# Reshaping an antibody's loops against YdaQ

The target is YdaQ, an uncharacterized Escherichia coli protein: MAQVIFNEEWMVEYGLMLRTGLGARQIEAYRQNCWVEGFHFKRVSPLGKPDSKRGIIWYNYPKINQFIKDS

The starting binder is an antibody Fv with heavy-chain and light-chain variable domains: VH: EVQLVQSGAEVKKPGESLKISCKGSGYTFIRFWIGWVRQMPGKGLEWMGMIYPHASILRYSPSFQGQVTISADKSITTAYLQWSSLKASDTAMYYCARYPSMFYSKVERPWGQGTLVTVSS VL: DIVMTQTPLSSPVTLGQPASISCRSSQSVVDSFGYIVLSWLQQRPGQPPRLLIYKVSNRFSGVPDRFSGSGAGTDFTLKISRVEAEDVGVYYCMQGLNQRLTFGGGTKVEIK

Structure prediction before any mutation:
């Protein structure tokens, strides 16, 4: 029987807070100091506009969970 | 206290291999980038590359890609810089440094004390 | 790669007088969060470099207020309002965009 393995599960900050129990300040600290853009998180913004205010940060939960586990 | 402690000075001949080390302590080693910087005698700083130990993510300067190997051993909280065949032009001071993921961060960016590598006939 | 160009190469100054160091990037150094990721480092004689300024103008903890950074676009400046003997050394600008760093060529500050 073949198994389907989901290696990625992307969620926004609120979802990450619910799944991990991390607060917003802790998530910000990890994002700027310890988590790698393009690996643990990415920002998705509208095409054709250099407007960072519209971007939403998505977090890769399995990568973050592994980071927490290995800490 | 956060510290980066590098291996001692080296005197080598052209063609020899070398692996120098940078041991981190006082923080969670796998969570931060460790980079290597060359300073040739009387010259400025050159970023060589860096490693994110947790996932073994590597970034090399184009000038050093294929010239050196950067690696880490998480179990002993140590990063390495390695040459397979040294040249006289590799004579320099080599520093390691710890970096945050985003460079707008106010977090500490400690440096090692440096490792002097001298390559001469 | 982003080229960082510093001027002057050498800045001899009289004790107590100001020093001004310029750094120009070959392209924008604004990250995905809208921050300018431009830092200044100091390397005293015989010592490793240390962080002085991050994010253009923010002094790192413990850095005296005689050091100030400024700039916009691709042009950046480090100023020392009154040079002291302990400020002798080489100063570097550095950009940290996209997990790929480059340094300026350095500016030597010395007492004349």
């Amino acid at each position: 029987m073949a198994q389907v393995i989901f290696n990625e599960e992307w969620m926004v900050e609120y979802g990450l807070m619910l799944r991990t129990g991390l607060g917003a300040r802790q998530i910000e600290a990890y994002r700027q100091n310890c988590w790698v853009e393009g690996f643990h998180f990415k920002r998705v913004s509208p095409l054709g506009k250099p407007d960072s205010k519209r971007g939403i940060i998505w977090y890769n939960y399995p990568k973050i969970n592994q980071f927490i586990k290995d800490s | 206290e956060v510290q980066l402690v590098q291996s001692g000075a080296e005197v080598k001949k052209p063609g020899e291999s070398l692996k120098i080390s940078c041991k981190g302590s006082g923080y969670t080693f796998i969570r931060f980038w460790i980079g290597w910087v060359r300073q040739m005698p009387g010259k400025g700083l050159e970023w060589m590359g860096m490693i994110y130990p947790h996932a073994s993510i590597l970034r090399y300067s184009p000038s050093f890609q294929g010239q050196v190997t950067i690696s880490a051993d998480k179990s002993i909280t140590t990063a390495y810089l390695q040459w397979s065949s040294l040249k006289a032009s590799d004579t320099a001071m080599y520093y390691c440094a710890r970096y945050p993921s985003m460079f707008y961060s106010k977090v500490e960016r400690p440096w090692g004390q440096g490792t002097l590598v001298t390559v001469s006939s | 790669d982003i080229v960082m160009t510093q001027t002057p190469l050498s800045s001899p100054v009289t004790l107590g007088q100001p020093a001004s160091i310029s750094c120009r990037s070959s392209q924008s150094v604004v990250d995905s969060f809208g921050y300018i990721v431009l830092s200044w480092l100091q390397q005293r004689p015989g010592q490793p470099p240390r962080l002085l300024i991050y994010k253009v103008s923010n002094r790192f903890s413990g850095v005296p207020d005689r050091f100030s950074g400024s700039g916009a676009g691709t042009d950046f400046t480090l100023k020392i309002s009154r040079v002291e003997a302990e400020d002798v050394g080489v100063y570097y600008c550095m950009q940290g965009l996209n997990q790929r760093l480059t340094f300026g060529g350095g500016t030597k500050v010395e007492i004349k």

Numbering runs sequentially along each chain. The heavy-chain CDR-H3 loop meets target helix residues Q32 and N33 and the nearby backbone. CDR-H1 and CDR-H2 cover a largely nonpolar target patch of C34, V36, F39 and F67, bordered by D70 and S71. Light-chain CDR-L1 reaches target R31, E37, F41, R43 and I57.

Each reported effect rests on a prediction, with structures and outcomes alike computed rather than measured.

## Heavy-chain Y52L+S105H, light-chain S32Q

Heavy-chain Y52L+S105H with light-chain S32Q scores far below the starting design. The original side chains all make hydrogen bonds: heavy-chain Y52 to the target C34 backbone, heavy-chain S105 to target Q32 and N33, and light-chain S32 to target E37. Leucine lacks tyrosine's hydroxyl, and larger residues may crowd the serine sites. The mutant cannot be placed reliably, so these explanations are tentative.

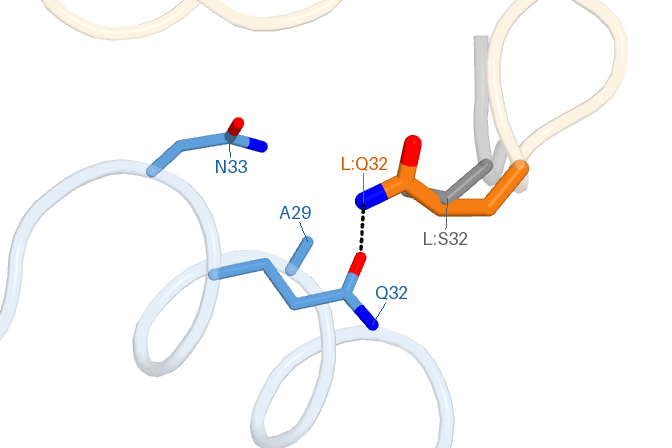
Light-chain S32Q near target A29, Q32 and N33, with the old binder laid onto the new pose (old side chain gray, new orange, target blue). Throughout, dashed lines are the polar contacts of just the one model drawn; a bond that most other predictions lack is treated as absent in the text.

## Heavy-chain R31F+M102G, light-chain I36T

Heavy-chain R31F+M102G with light-chain I36T comes out ahead in the prediction and becomes the best design so far. Heavy-chain F31 trades arginine's hydrogen bond to target S71 for packing, and its ring plausibly suits target C34 and F67 better than a charged group does.

Heavy-chain G102 gives up methionine's packing against target Q32 but keeps the backbone hydrogen bond, while neighboring S101 gains bonds to the target backbone at R31 and C34. Light-chain residue 36 has no consistent contact in either form. Credit cannot be assigned to any single replacement.

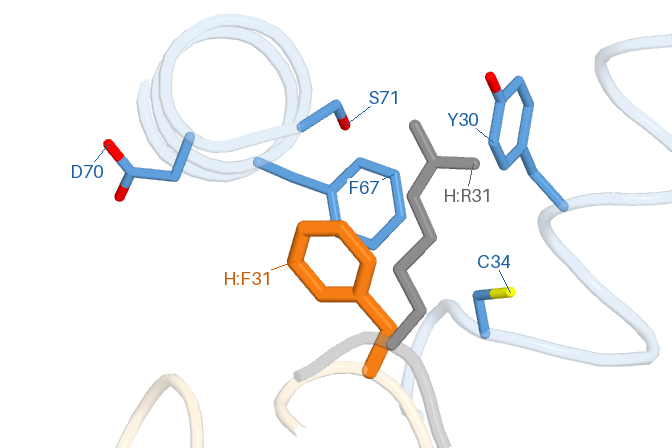
Heavy-chain R31F beside target C34, F67 and S71.

## Heavy-chain Y99L+G102N, light-chain G34D

With heavy-chain Y99L+G102N and light-chain G34D, the mutant falls behind the best design so far. Heavy-chain N102 adds bonds to the backbone of target R31 and Q32, and light-chain D34 forms a salt bridge with target K53. However, heavy-chain S101 loses its bond to target R31, and light-chain Q99 its bond to target E37. Heavy-chain residue 99 makes no steady contact, so any effect there is probably through loop shape.

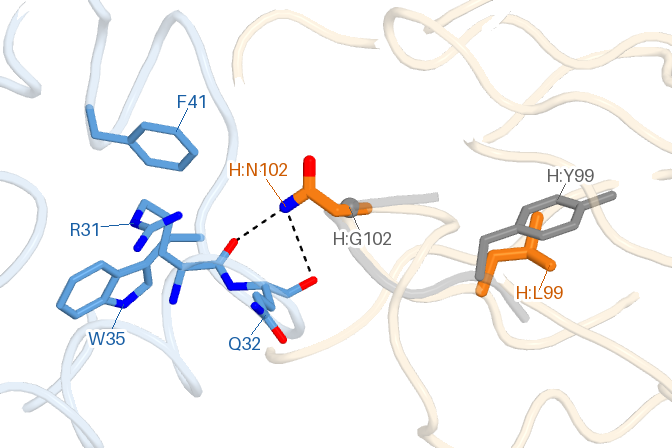
Heavy-chain Y99L+G102N with target R31, Q32, W35 and F41.

## Heavy-chain S101H, light-chain G34D

Pairing heavy-chain S101H with light-chain G34D scores below the best design so far. Serine's small hydroxyl bonds to the target backbone at R31, Q32, C34 and W35. Histidine abandons that network to lie against target W35, V36, E37 and F41, bonding to the E37 backbone. The lost network probably outweighs these contacts and the salt bridge from light-chain D34 to target K53.

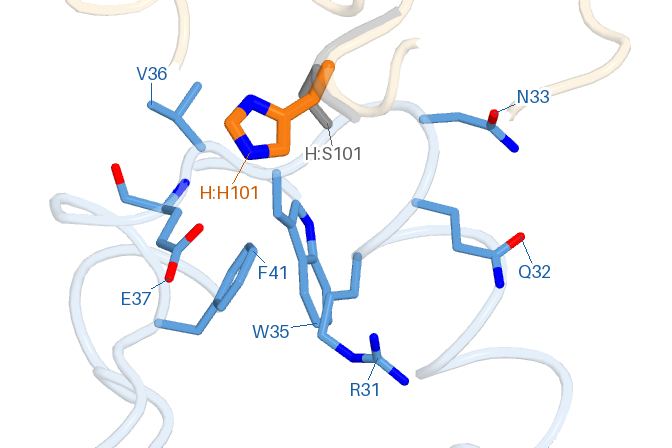
Heavy-chain S101H among target R31, Q32, W35, E37 and F41.

## Heavy-chain F31M+W33F+V107L

Heavy-chain F31M+W33F+V107L comes out about level with the best design so far and is not kept. Methionine still touches target C34 and F67, though not S71. Phenylalanine takes over tryptophan's contact with target V36, and leucine takes over valine's with target N33. Exchanging nonpolar side chains preserves most of the packing, which fits the outcome.

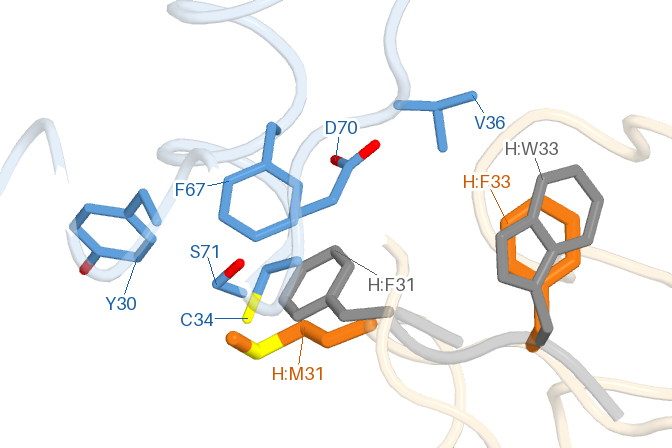
Heavy-chain F31M+W33F against target C34, V36 and F67.

## Heavy-chain G102Q, light-chain S32H

The prediction is essentially unchanged by heavy-chain G102Q with light-chain S32H, and neither is carried forward. Histidine keeps serine's hydrogen bond to target E37 and rests against target R43 and S52, while glutamine adds packing against target Q32. Heavy-chain S101 loses its bonds to the backbone of target R31 and C34, so gains and losses may cancel.

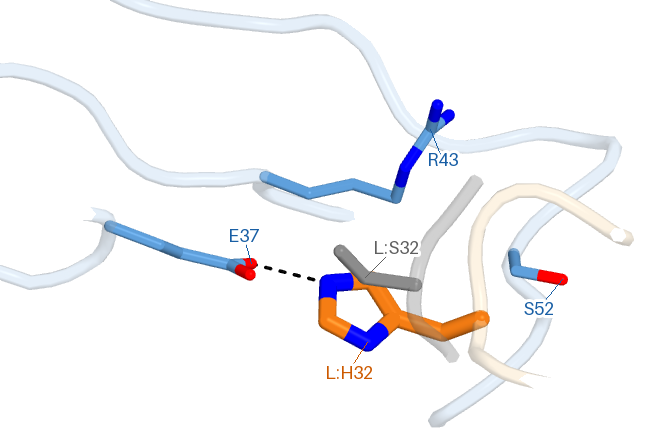
Light-chain S32H with target E37, R43 and S52.

## Heavy-chain P100S+V107T, light-chain G34D

Heavy-chain P100S+V107T with light-chain G34D scores slightly above the best design so far and takes its place. Threonine resembles valine in shape, but its hydroxyl turns packing against target N33 into a hydrogen bond. Heavy-chain S100 touches that asparagine as proline did, and light-chain D34 only grazes target K53. Light-chain Y35 also gains a bond to target E28. The new polar contacts may explain the small advance.

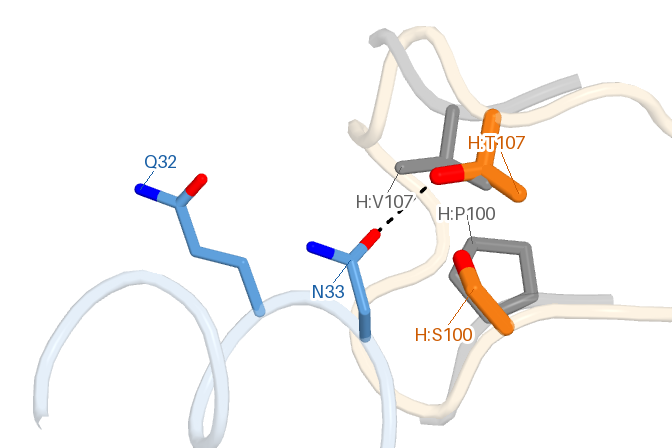
Heavy-chain P100S+V107T beside target Q32 and N33.

## Heavy-chain F31M+Y99G+G102Q

The heavy-chain F31M+Y99G+G102Q mutant comes out far behind the best design so far. Methionine loses the ring's contacts with target D70 and S71, and glutamine adds packing against target Q32. Light-chain Y35 loses its bonds to target E28 and Q32.

F31M and G102Q each appeared earlier in mutants that held level, so suspicion falls on Y99G. Although that tyrosine has no steady target contact, its bulk may brace CDR-H3.

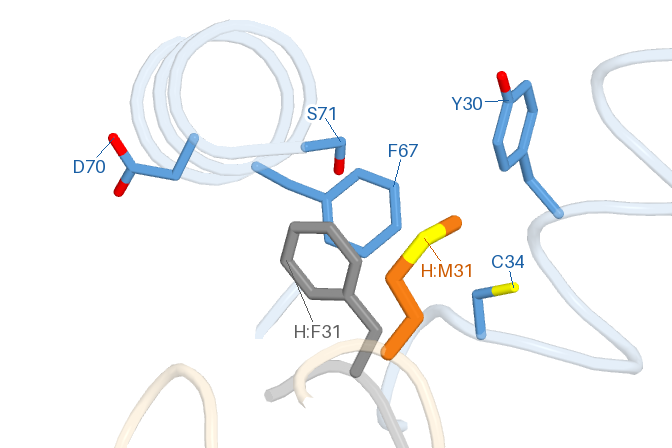
Heavy-chain F31M near target C34, F67, D70 and S71.

## Heavy-chain T107L, light-chain F33R

Heavy-chain T107L with light-chain F33R roughly ties the best design so far and is set aside. Leucine exchanges the hydrogen bond to target N33 for packing. Arginine keeps the contact with target I57, loses target F41 and puts a positive charge near target R31. These changes look unfavorable, but a new salt bridge from light-chain D34 to target R54 may help compensate.

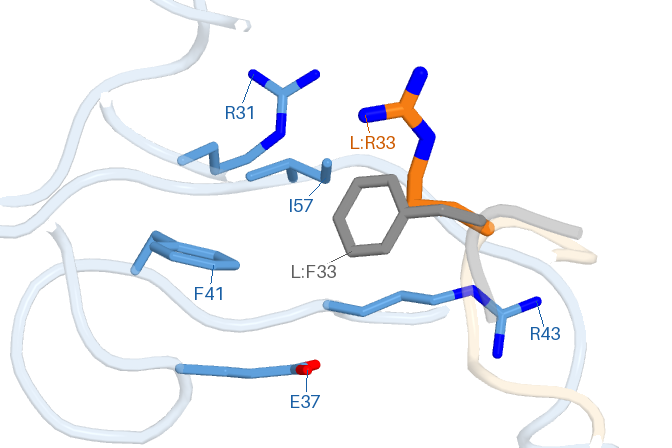
Light-chain F33R among target R31, F41, R43 and I57.

## Heavy-chain S56N+S100P

Heavy-chain S56N+S100P edges slightly ahead in the prediction, becoming the best design so far. The restored proline only brushes target Q32 and N33, whereas serine packed against N33. Heavy-chain residue 56, in CDR-H2, has no consistent contact before or after. The contacts do not explain the gain, though proline may stiffen CDR-H3.

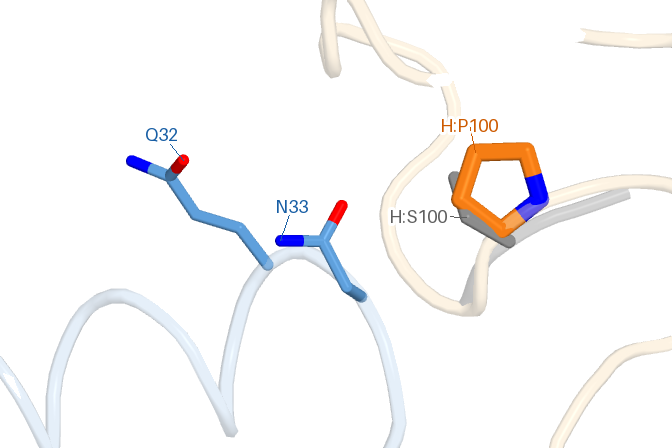
Heavy-chain S100P next to target Q32 and N33.

## Heavy-chain P100G+T107G, light-chain Y35D

Combining heavy-chain P100G+T107G with light-chain Y35D puts the mutant far below the best design so far. Threonine's hydrogen bond to target N33 disappears, as do tyrosine's to target E28 and Q32. Aspartate is shorter than tyrosine and shares the charge of E28. The glycines may also loosen CDR-H3, where heavy-chain S101 loses bonds to the backbone of target R31 and N33.

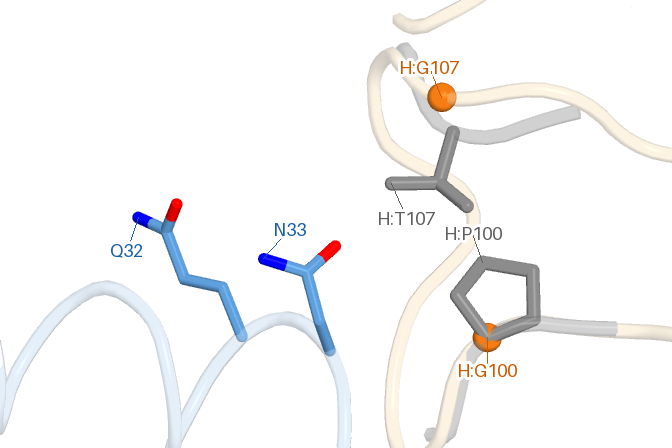
Heavy-chain P100G+T107G with target Q32 and N33.

## Heavy-chain F31W+F32S+P100T

Heavy-chain F31W+F32S+P100T comes out behind the best design so far. Tryptophan still covers target C34 and F67 and bonds to S71, but no longer touches D70. Threonine makes firmer contact with target N33 than proline did. Serine removes the packing of heavy-chain F32 against target C34, a plausible cost that this mutant does not isolate.

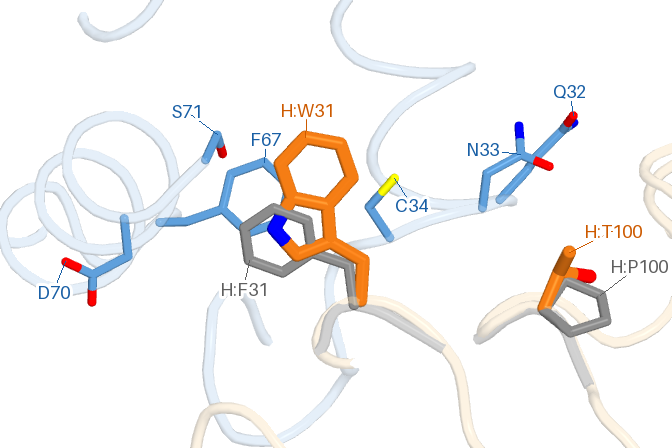
Heavy-chain F31W+P100T near target N33, C34, F67 and S71.

## Heavy-chain F31L, light-chain F33Y

With heavy-chain F31L and light-chain F33Y, the design scores far below the best design so far. Leucine retains target F67 and S71 but loses C34 and D70. Tyrosine leaves target R31, touches E37 and bonds to the R43 backbone. Both sites may be sensitive to shape, but methionine and arginine were tolerated there in other combinations, and the contacts do not fully explain so large a drop.

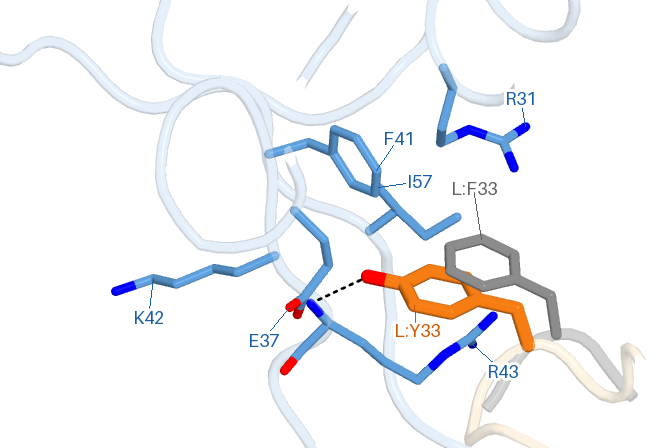
Light-chain F33Y with target R31, E37, F41, R43 and I57.

## Heavy-chain S101R, light-chain D34W

Heavy-chain S101R with light-chain D34W lands far behind the best design so far. The prediction finds no dependable placement, so the new contacts are unknown. Arginine is probably too large for serine's niche against the target backbone, consistent with the histidine result. Tryptophan also cannot make aspartate's salt bridge to target K53.

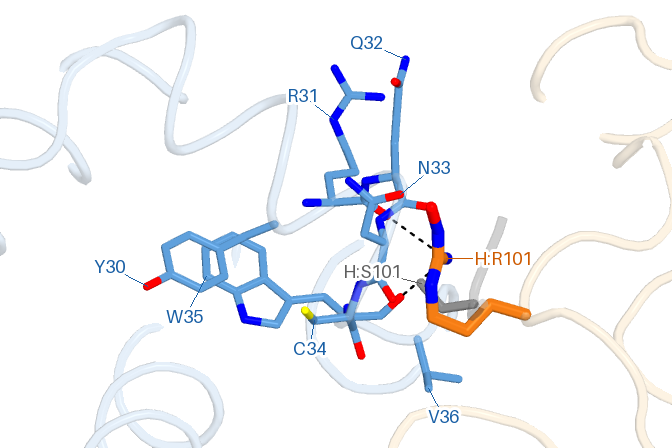
Heavy-chain S101R alongside target Y30 through V36.

## Heavy-chain I30W+Y52Q+H54S

The heavy-chain I30W+Y52Q+H54S mutant scores below the best design so far. Tryptophan bonds to target D70 and S71, where isoleucine hardly reached D70. Glutamine keeps tyrosine's bond to the target C34 backbone but loses H40, and serine gives up histidine's contacts with target Q66 and D70 for one with F67. Heavy-chain F31 also loses target D70 and S71, so the tryptophan may be displacing its neighbor.

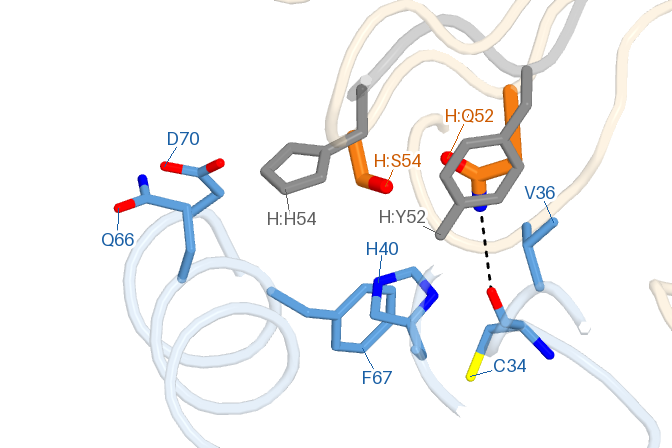
Heavy-chain Y52Q+H54S with target C34, H40, Q66 and D70.

## The resulting design

The overall best carries heavy-chain R31F+S56N+M102G+V107T and light-chain G34D+I36T. It comes out far ahead of the start in the prediction, with an interface modelled at moderate confidence.

Its sequence is: VH: EVQLVQSGAEVKKPGESLKISCKGSGYTFIFFWIGWVRQMPGKGLEWMGMIYPHANILRYSPSFQGQVTISADKSITTAYLQWSSLKASDTAMYYCARYPSGFYSKTERPWGQGTLVTVSS VL: DIVMTQTPLSSPVTLGQPASISCRSSQSVVDSFDYTVLSWLQQRPGQPPRLLIYKVSNRFSGVPDRFSGSGAGTDFTLKISRVEAEDVGVYYCMQGLNQRLTFGGGTKVEIK

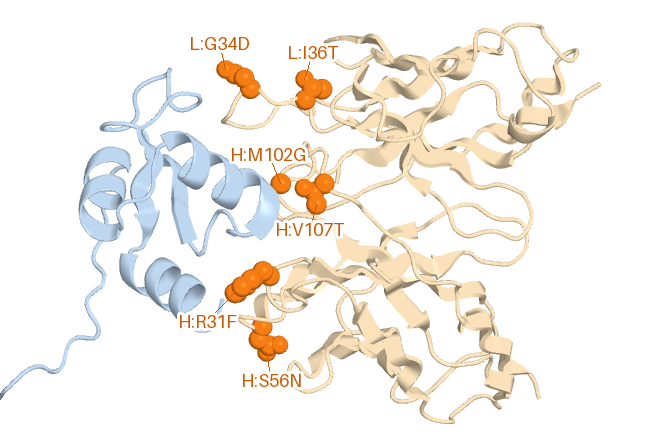
The final complex, with the target pale blue, the binder pale orange and side chains that differ from the start as orange spheres.

## What YdaQ wants from a binder

The predictions favor small CDR-H3 residues against the target stretch from R31 to W35. Heavy-chain S101 bonds to the backbone with G102 beside it, while S105 and T107 offer hydroxyls to target N33. Over the nonpolar patch they favor aromatic residues at heavy-chain 31, 32, 33 and 52, with heavy-chain H54 bonding to target D70. On the light chain, F33 covers target F41 and I57, D34 pairs with target K53, and Y35 bonds to target E28 and Q32.

The predictions disfavor bulk at heavy-chain 101, removal of heavy-chain Y52, heavy-chain Y99 or light-chain Y35, glycines at heavy-chain 100 and 107, and heavy-chain F31L combined with light-chain F33Y. Because every mutant combines replacements, these preferences are inferences. Overall, the predictions favor preserving the close fit to the target backbone over adding contacts with larger side chains.